The target is a DUF3861 domain-containing protein from Pseudomonadota.

Target sequence: MKPYTIEVQRLKSIRHDHHGLIEVSLDALVSARQAARDDSEAGVPSSCLSIPVEHARTLVLLLKQQLNELDKLNPRSRRSGRA

Starting nanobody, numbered sequentially along the chain: DVQLVESGGGLVQAGGSLRLSCAASGFTFSNYPMYWGRQAPGKGREWVSGIEAGGNYKAYASSVKGRFTISRDNAKNTLYLQMNNLKPEDTALYYCVKVEPVPEDGGYIIKIYEYWGQGTQVTVSS

Modelled complex:
């Protein structure tokens, strides 16, 4: 399995689903990463997700809002977090 | 109403420079991240460079890093793109973009709407 660089270009939507996932729809440029440098028999690089800082700040707010919505579906979890 | 008006495009020789401006109105400009997008003939829209609301952090596509500089003046509601060492592959219609997250279906989904200006043409001759 080749590693990739995934350069996020735009965020399009965020939602949660019934499988316990939060799904982020986005546009990205995807390119293969170079597998080896001069000494990397051990070093198949990981895939890399590159997010522009403005999108990362937006994504934090979106994730917080989505997690808050999931907490409303489980009121016991929300109440147990209150002192 | 959101209005985004780009200017500063034109015809320039390879290796040259241009400075794009985007005048924004109809929203509190300083509260929103902004970005520049472009569309070359026969190609899809490409993100070029973005800047967070406060102007402290900036990001660039790998194809323009080191050549383009994004900035904003929140007092003048204006976004800028300084383009140096221009190449023929930079030829495109350049757009200023505002993103707006909108919760829908009771917050189950948040859609991110984008407002694009009319664009300003940049043409780089070899």
């Amino acid at each position: 399995m080749k590693p990739y660089t995934i350069e996020v270009q735009r965020l399009k939507s965020i939602r949660h689903d019934h499988h316990g996932l939060i799904e982020v729809s986005l546009d990205a440029l995807v390119s293969a990463r170079q597998a080896a440098r001069d000494d990397s028999e051990a070093g198949v690089p990981s895939s890399c997700l590159s997010i522009p800082v403005e999108h990362a700040r937006t994504l934090v707010l979106l994730l917080k809002q989505q997690l808050n919505e999931l907490d409303k579906l489980n009121p016991r979890s929300r109440r147990s977090g209150r002192a | 109403d959101v209005q985004l008006v780009e200017s500063g495009g034109g015809l320039v020789q390879a290796g040259g420079s241009l400075r794009l401006s985007c005048a924004a109105s109809g929203f509190t400009f300083s509260n929103y991240p902004m970005y520049w997008g472009r569309q070359a003939p026969g190609k899809g829209r490409e993100w070029v460079s973005g800047i967070e609301a406060g102007g402290n952090y900036k990001a660039y596509a790998s194809s323009v890093k080191g050549r383009f500089t994004i900035s904003r003046d929140n007092a003048k509601n204006t976004l800028y793109l300084q383009m140096n060492n221009l190449k023929p592959e930079d030829t495109a219609l350049y757009y200023c973009v505002k993103v707006e997250p909108v919760p829908e279906d009771g917050g189950y989904i948040i859609k991110i709407y984008e407002y694009w200006g009319q664009g300003t043409q940049v043409t780089v001759s070899s």

Every structure and binding outcome here comes from prediction, and nothing was measured.

## Mutant 1: I110V

I110V, in the binder's CDR3, increases predicted affinity over the starting design. The isoleucine pairs its backbone with target strand residue I14, and its side chain lies against I14 and the helix residues L62 and Q65. Valine keeps the pairing and the hydrophobic contacts but lets go of Q65, which now hydrogen-bonds to the backbone of binder G107. The shorter side chain may let the loop settle closer to the helix. This mutant becomes the reference.

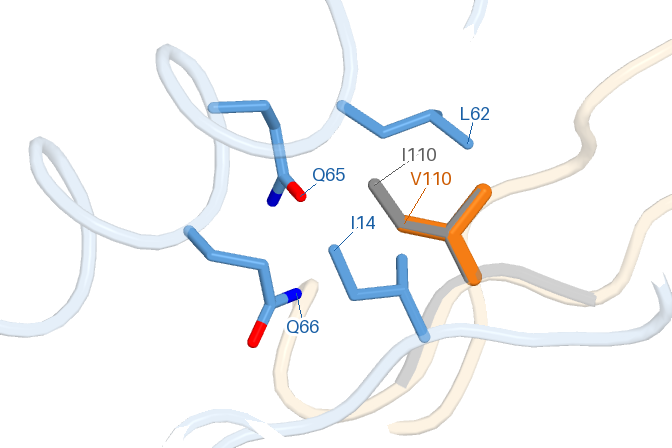
I110V beside target I14, L62, Q65 and Q66, with the old side chain gray, the new one orange and target residues blue. In every panel, a dashed line is a polar contact in that particular model; the text counts only contacts that most of the models share.

## Mutant 2: G50L/V110L/I112V

With G50L/V110L/I112V, the nanobody is far less likely to bind, by the model. No reliable complex emerges, so there are no new contacts to read. In the reference, G50 in CDR2 only grazes target E54, while binder V110 and I112 pair with the target strand and share L62. A leucine may not fit where glycine was, or the CDR3 changes may upset the pairing, but the three cannot be separated.

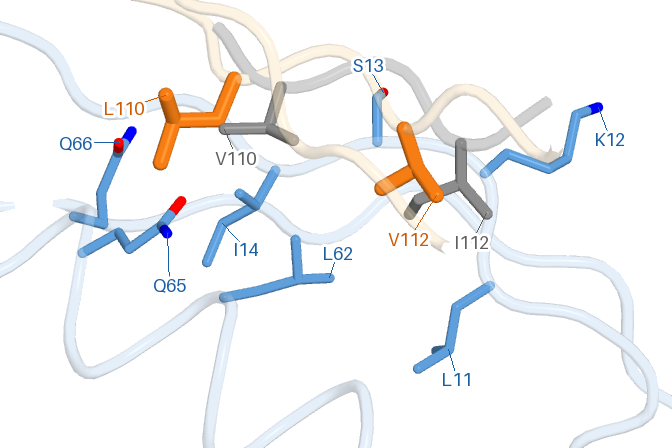
V110L and I112V with target L11 to I14, L62, Q65 and Q66.

## Mutant 3: I109E

Predicted affinity decreases with I109E in CDR3. The isoleucine lies across target S13 and R15. Glutamate keeps only R15, and despite the opposite charges it forms no salt bridge in this model. Binder Y108 also loses its hydrogen bond to the backbone of target H16. The mutation seems to give up strand contacts without an electrostatic return.

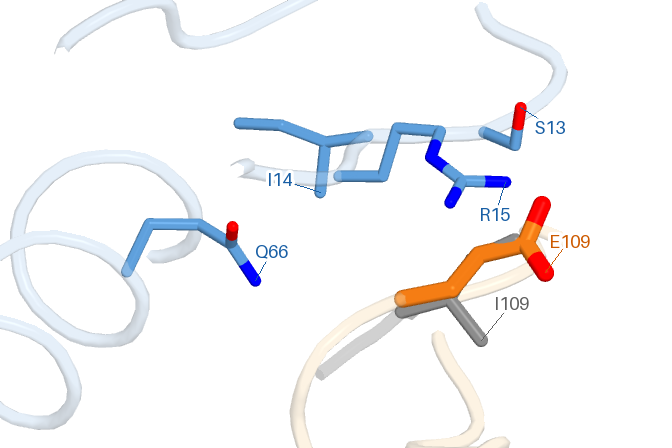
I109E with target S13, I14, R15 and Q66.

## Mutant 4: I112F

I112F brings a large decrease in predicted affinity. The ring keeps this CDR3 position's contacts with target L11, K12, S13 and L62, preserves the backbone bond to K12, and even reaches T58. The losses are elsewhere: binder Y35 leaves target H55, binder P101 leaves L62, and binder G107 no longer bonds to Q65. Phenylalanine probably acts as a wedge, holding the rest of the binder off the helical surface.

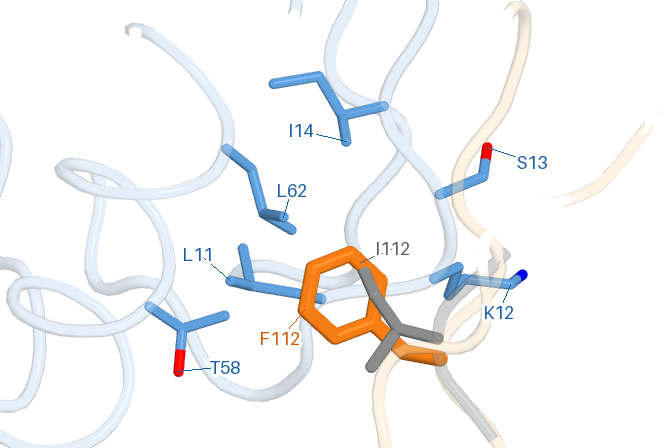
I112F among target L11 to I14, T58 and L62.

## Mutant 5: V99Q/Y108Q

The CDR3 pair V99Q/Y108Q makes binding more likely, by the model. Binder V99 has no lasting contact with the target, and Q99 only brushes R10, L11 and H55. At 108, glutamine gives up the tyrosine's hydrogen bond to target R15 but keeps its hold on H16, adding a backbone-to-backbone bond there and a backbone bond to Q66. Longer strand pairing is a plausible explanation, although neither mutation is tested alone. Both join the reference.

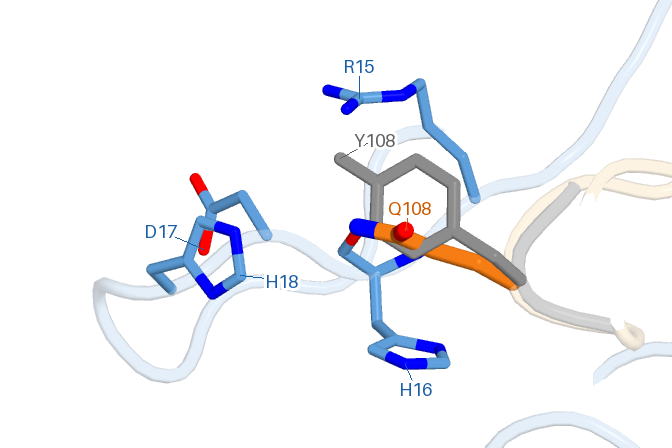
Y108Q beside target R15, H16, D17 and H18.

## Mutant 6: E52R/Y57W

For E52R/Y57W, both in CDR2, predicted affinity decreases sharply. Binder E52 forms a salt bridge with target R57, and arginine replaces that attraction with two positive charges side by side. Binder Y57 rests on target V53, whereas tryptophan makes only glancing contact with V53, E54 and R57. Nearby, binder W47 loses its hydrogen bond to E54 and binder A59 comes off target P52. Repulsion and a poorly seated ring could both be loosening this edge.

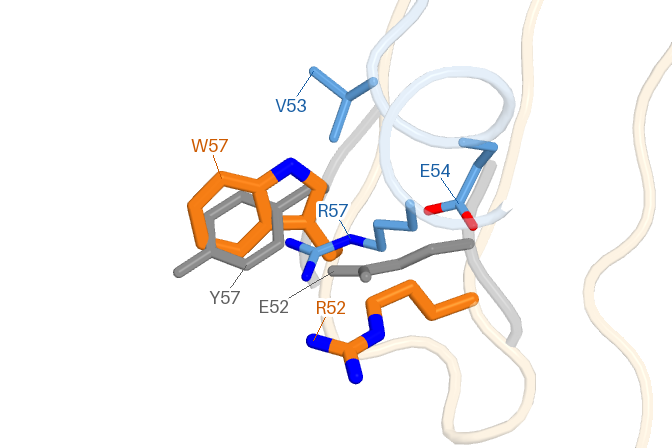
E52R and Y57W facing target V53, E54 and R57.

## Mutant 7: Q99G/V110I

Q99G/V110I leaves the nanobody much less likely to bind, by the model. It cannot be placed on the target with any confidence. Isoleucine at 110 pairs with target I14 in the starting design, so suspicion falls more on the glycine. Binder Q99 hardly touches the target, but a side chain there may help CDR3 hold its shape.

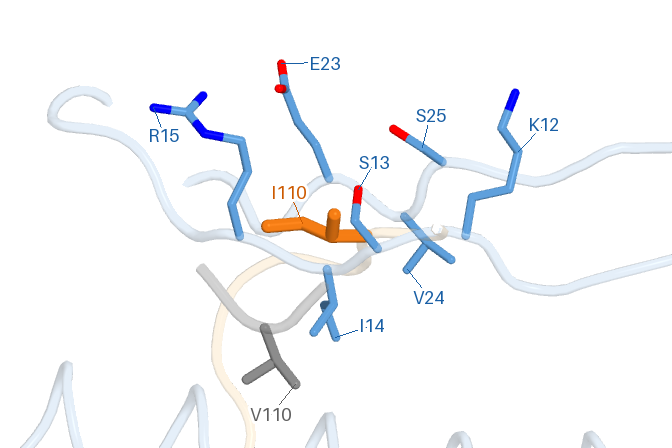
V110I, with the mutant laid onto the earlier design's pose, shown with target K12 to R15 and E23 to S25.

## Mutant 8: Q108L/I109L

Two CDR3 leucines, Q108L/I109L, decrease predicted affinity. L108 retains the backbone pairing with target H16 but loses glutamine's other contacts there, along with the bond to Q66. L109 stays on target R15 and drops S13. Leucine has no side-chain hydrogen-bonding groups and lacks the β-branching that suits a strand, so either change could contribute.

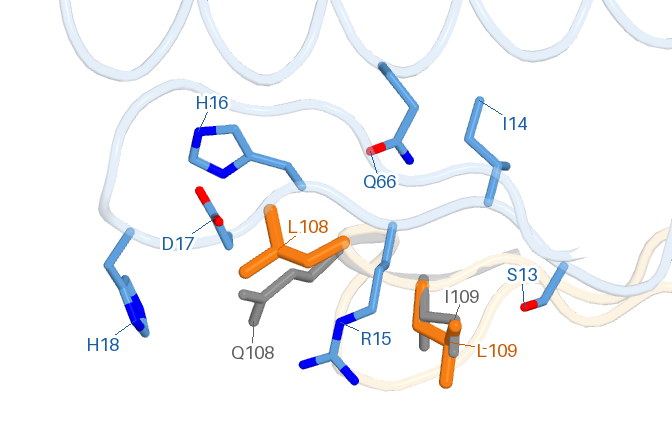
Q108L and I109L along target S13 to H18, with Q66.

## Mutant 9: K111G

After K111G, the modelled nanobody is less likely to bind. Lysine and glycine alike only skim target K12 and S13, so direct contacts explain little. Further along CDR3, E114 loses its close packing with target R10. Position 111 lies between two binder residues that pair with the target strand, and glycine may make that stretch too flexible.

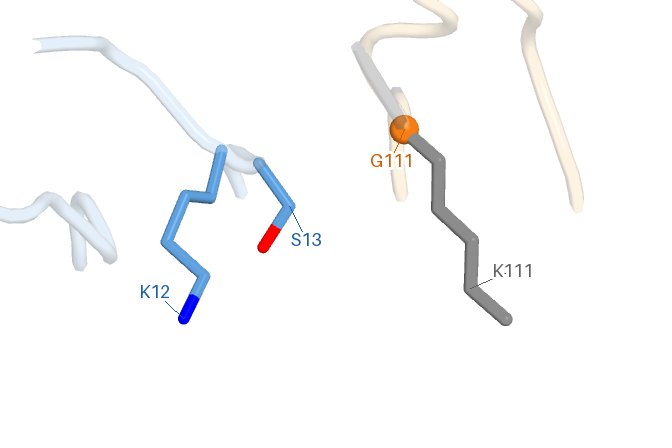
K111G next to target K12 and S13.

## Mutant 10: Q108S/I109G/V110I

Predicted affinity decreases for Q108S/I109G/V110I. Serine still hydrogen-bonds to the backbone of target H16, but the backbone-to-backbone pairing there is gone. Glycine gives up the packing of binder I109 against target S13 and R15. I110 reaches target Q65 again, while binder G107 loses its bonds to Q65 and Q66. That partly reverses what happens in the first mutant, though all three changes may share the cost.

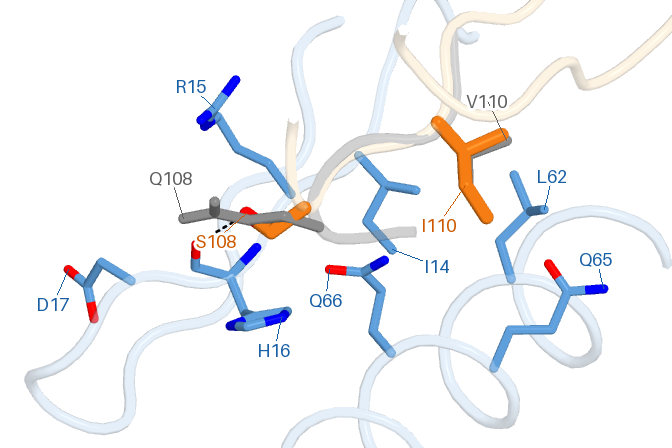
V110I and Q108S with target I14 to D17, L62, Q65 and Q66.

## Mutant 11: G107A/I109E/I112V

Predicted affinity increases with G107A/I109E/I112V, all in CDR3. Alanine keeps the backbone bond to target Q65, loses the one to Q66, and adds contact with E69. E109 now forms a salt bridge with target R15, as does binder D105. V112 releases target S13 but retains L11, K12, L62 and the backbone pairing. Binder Q99 also gains a hydrogen bond to target T58, and binder V110 reaches Q65.

I109E is unfavorable alone on an earlier reference, and I112V is part of a mutant with no reliable complex, so context appears to matter. The loop may now sit in a way that lets both acids engage R15. No single mutation can take the credit, and all three enter the reference.

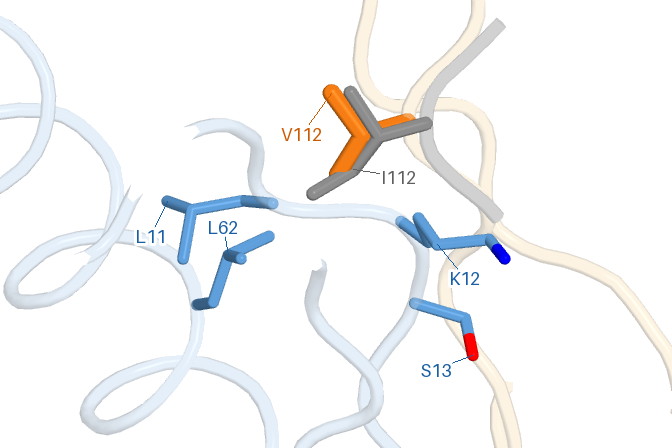
I112V against target L11, K12, S13 and L62.

## Mutant 12: P33S/Q108V/E109R

By the model, P33S/Q108V/E109R is far less likely to bind. In CDR1, serine touches target E54 much as proline does. V108 keeps the backbone pairing with target H16 but loses a hydrogen bond to that residue and the bond to Q66. R109 still lies against target R15, yet the salt bridges from both 109 and binder D105 disappear. Charge reversal is the most obvious suspect, and a regained contact between binder P101 and target L62 does not compensate.

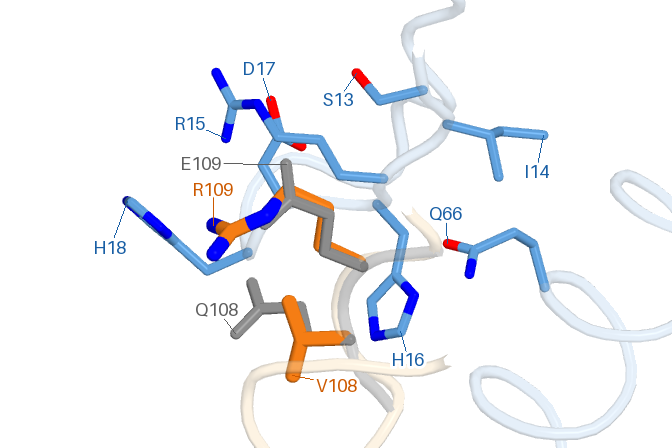
Q108V and E109R along target S13 to H18, with Q66.

## Mutant 13: K58R/D105N/V110F

A steep decrease in predicted affinity follows K58R/D105N/V110F. Arginine at CDR2 position 58 is as marginal to target V53 as lysine is. Neutral N105 loses the salt bridge to target R15 and finds no other lasting partner. F110 keeps its backbone bond to target I14 and its contacts with L62 and Q65, but no longer nestles against I14. Binder V112 is parted from L62, although binder P101 regains it. Lost charge and excess bulk are both plausible causes.

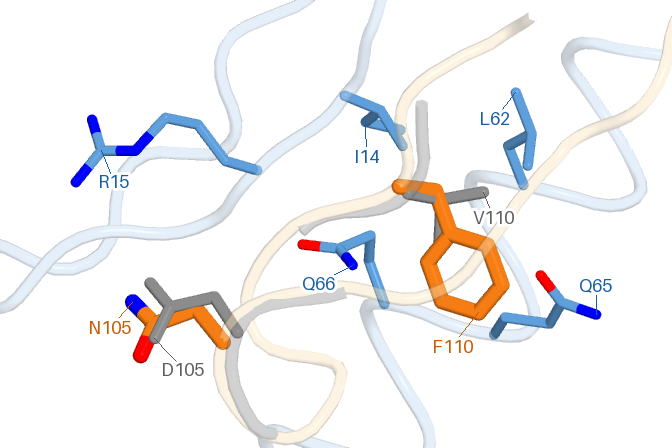
V110F and D105N with target I14, R15, L62, Q65 and Q66.

## Mutant 14: K58P

K58P leaves predicted affinity essentially unchanged. The CDR2 lysine only brushes target V53, and proline makes no persistent contact, so there seems little to lose here. The reference keeps K58.

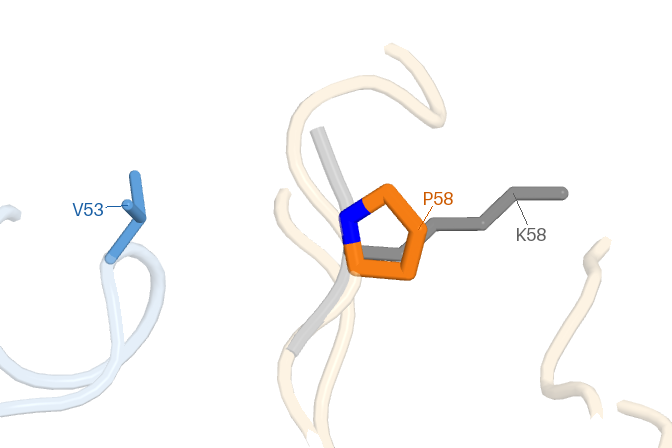
K58P near target V53.

## Mutant 15: I51K

With I51K in CDR2, binding is less likely, by the model. Neither residue does more than graze target E54, yet CDR3 contacts rearrange. Binder Q99, P101 and P103 gain contacts with target H55, T58 and Q65, respectively, while binder D105 loses R15, A107 loses E69 and V110 loses Q65. Position 51 usually points into a nanobody's core, so a charge there may disturb the interface indirectly.

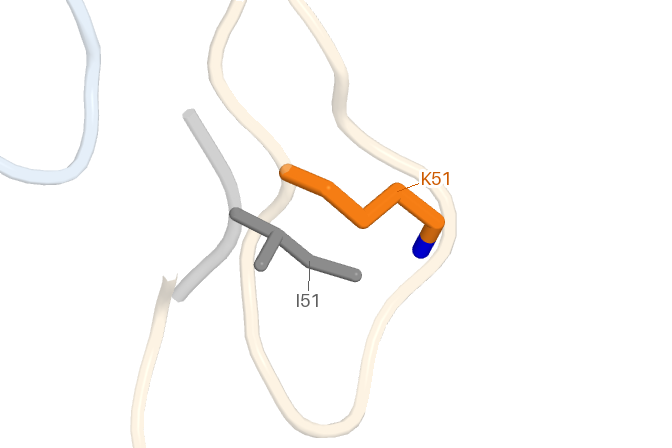
I51K, with no target residue close enough to be drawn.

## Mutant 16: E52L/G106F

E52L/G106F greatly decreases predicted affinity. The model finds no dependable binding arrangement. In the current reference, binder E52 only lightly touches target R57, and binder G106 is just within reach of target E69. These slight contacts do not explain the result, though the CDR3 turn may need glycine's flexibility, or R57 may favor an acid nearby.

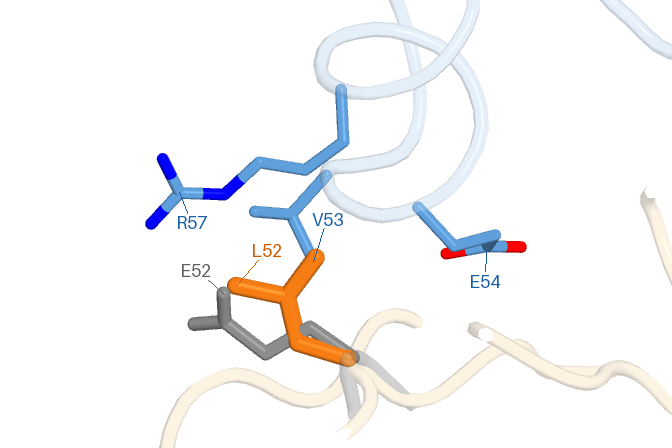
E52L, with the mutant laid onto the earlier design's pose, near target V53, E54 and R57.

## What the target wants

The best design is mutant 11, which carries V99Q/G107A/Y108Q/I109E/I110V/I112V. Its predicted affinity is far higher than that of the start, with a moderately confident modelled interface.

Final sequence: DVQLVESGGGLVQAGGSLRLSCAASGFTFSNYPMYWGRQAPGKGREWVSGIEAGGNYKAYASSVKGRFTISRDNAKNTLYLQMNNLKPEDTALYYCVKQEPVPEDGAQEVKVYEYWGQGTQVTVSS

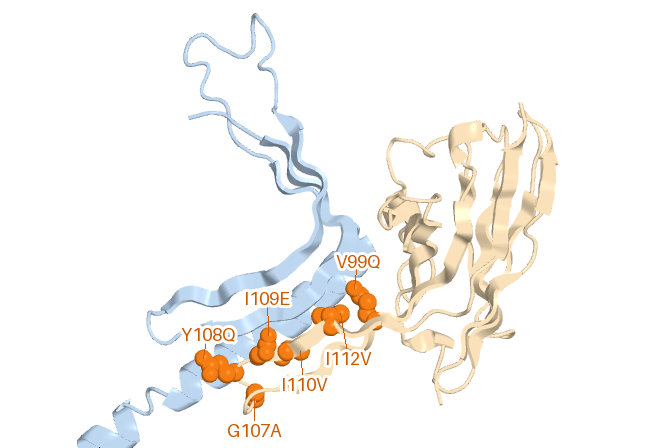
The final complex, with the target pale blue, the binder pale orange and side chains that differ from the start as orange spheres.

The predictions favor a CDR3 that runs alongside the target strand, with binder 108, 110 and 112 pairing through their backbones with H16, I14 and K12. Positions 110 and 112 suit compact, β-branched hydrophobic side chains, valine in the best design, that fit between the strand and target L62. Glutamine serves well at 108, and at 99, where it reaches target T58. Alanine at 107 fits against target E69.

The target's arginines favor acidic partners: binder E114 for R10, and D105 and E109 for R15, although glutamate at 109 is favored only in a setting where its salt bridge forms. Outside CDR3, the predicted interface rests on binder P33, Y35, W47, Y57 and A59, whose rings and small nonpolar side chains cover target P52 to H55, with W47 also bonding to Q9 and E54. Binder position 58 appears tolerant.

The predictions argue against phenylalanine at binder 112, glycine at 111 and lysine at 51. With less certainty, because these changes come in combinations, they also disfavor bulk at 50, 106 or 110, glycine at 99 or 109, hydrophobic replacements at 108, and positive charge facing target R15 or R57.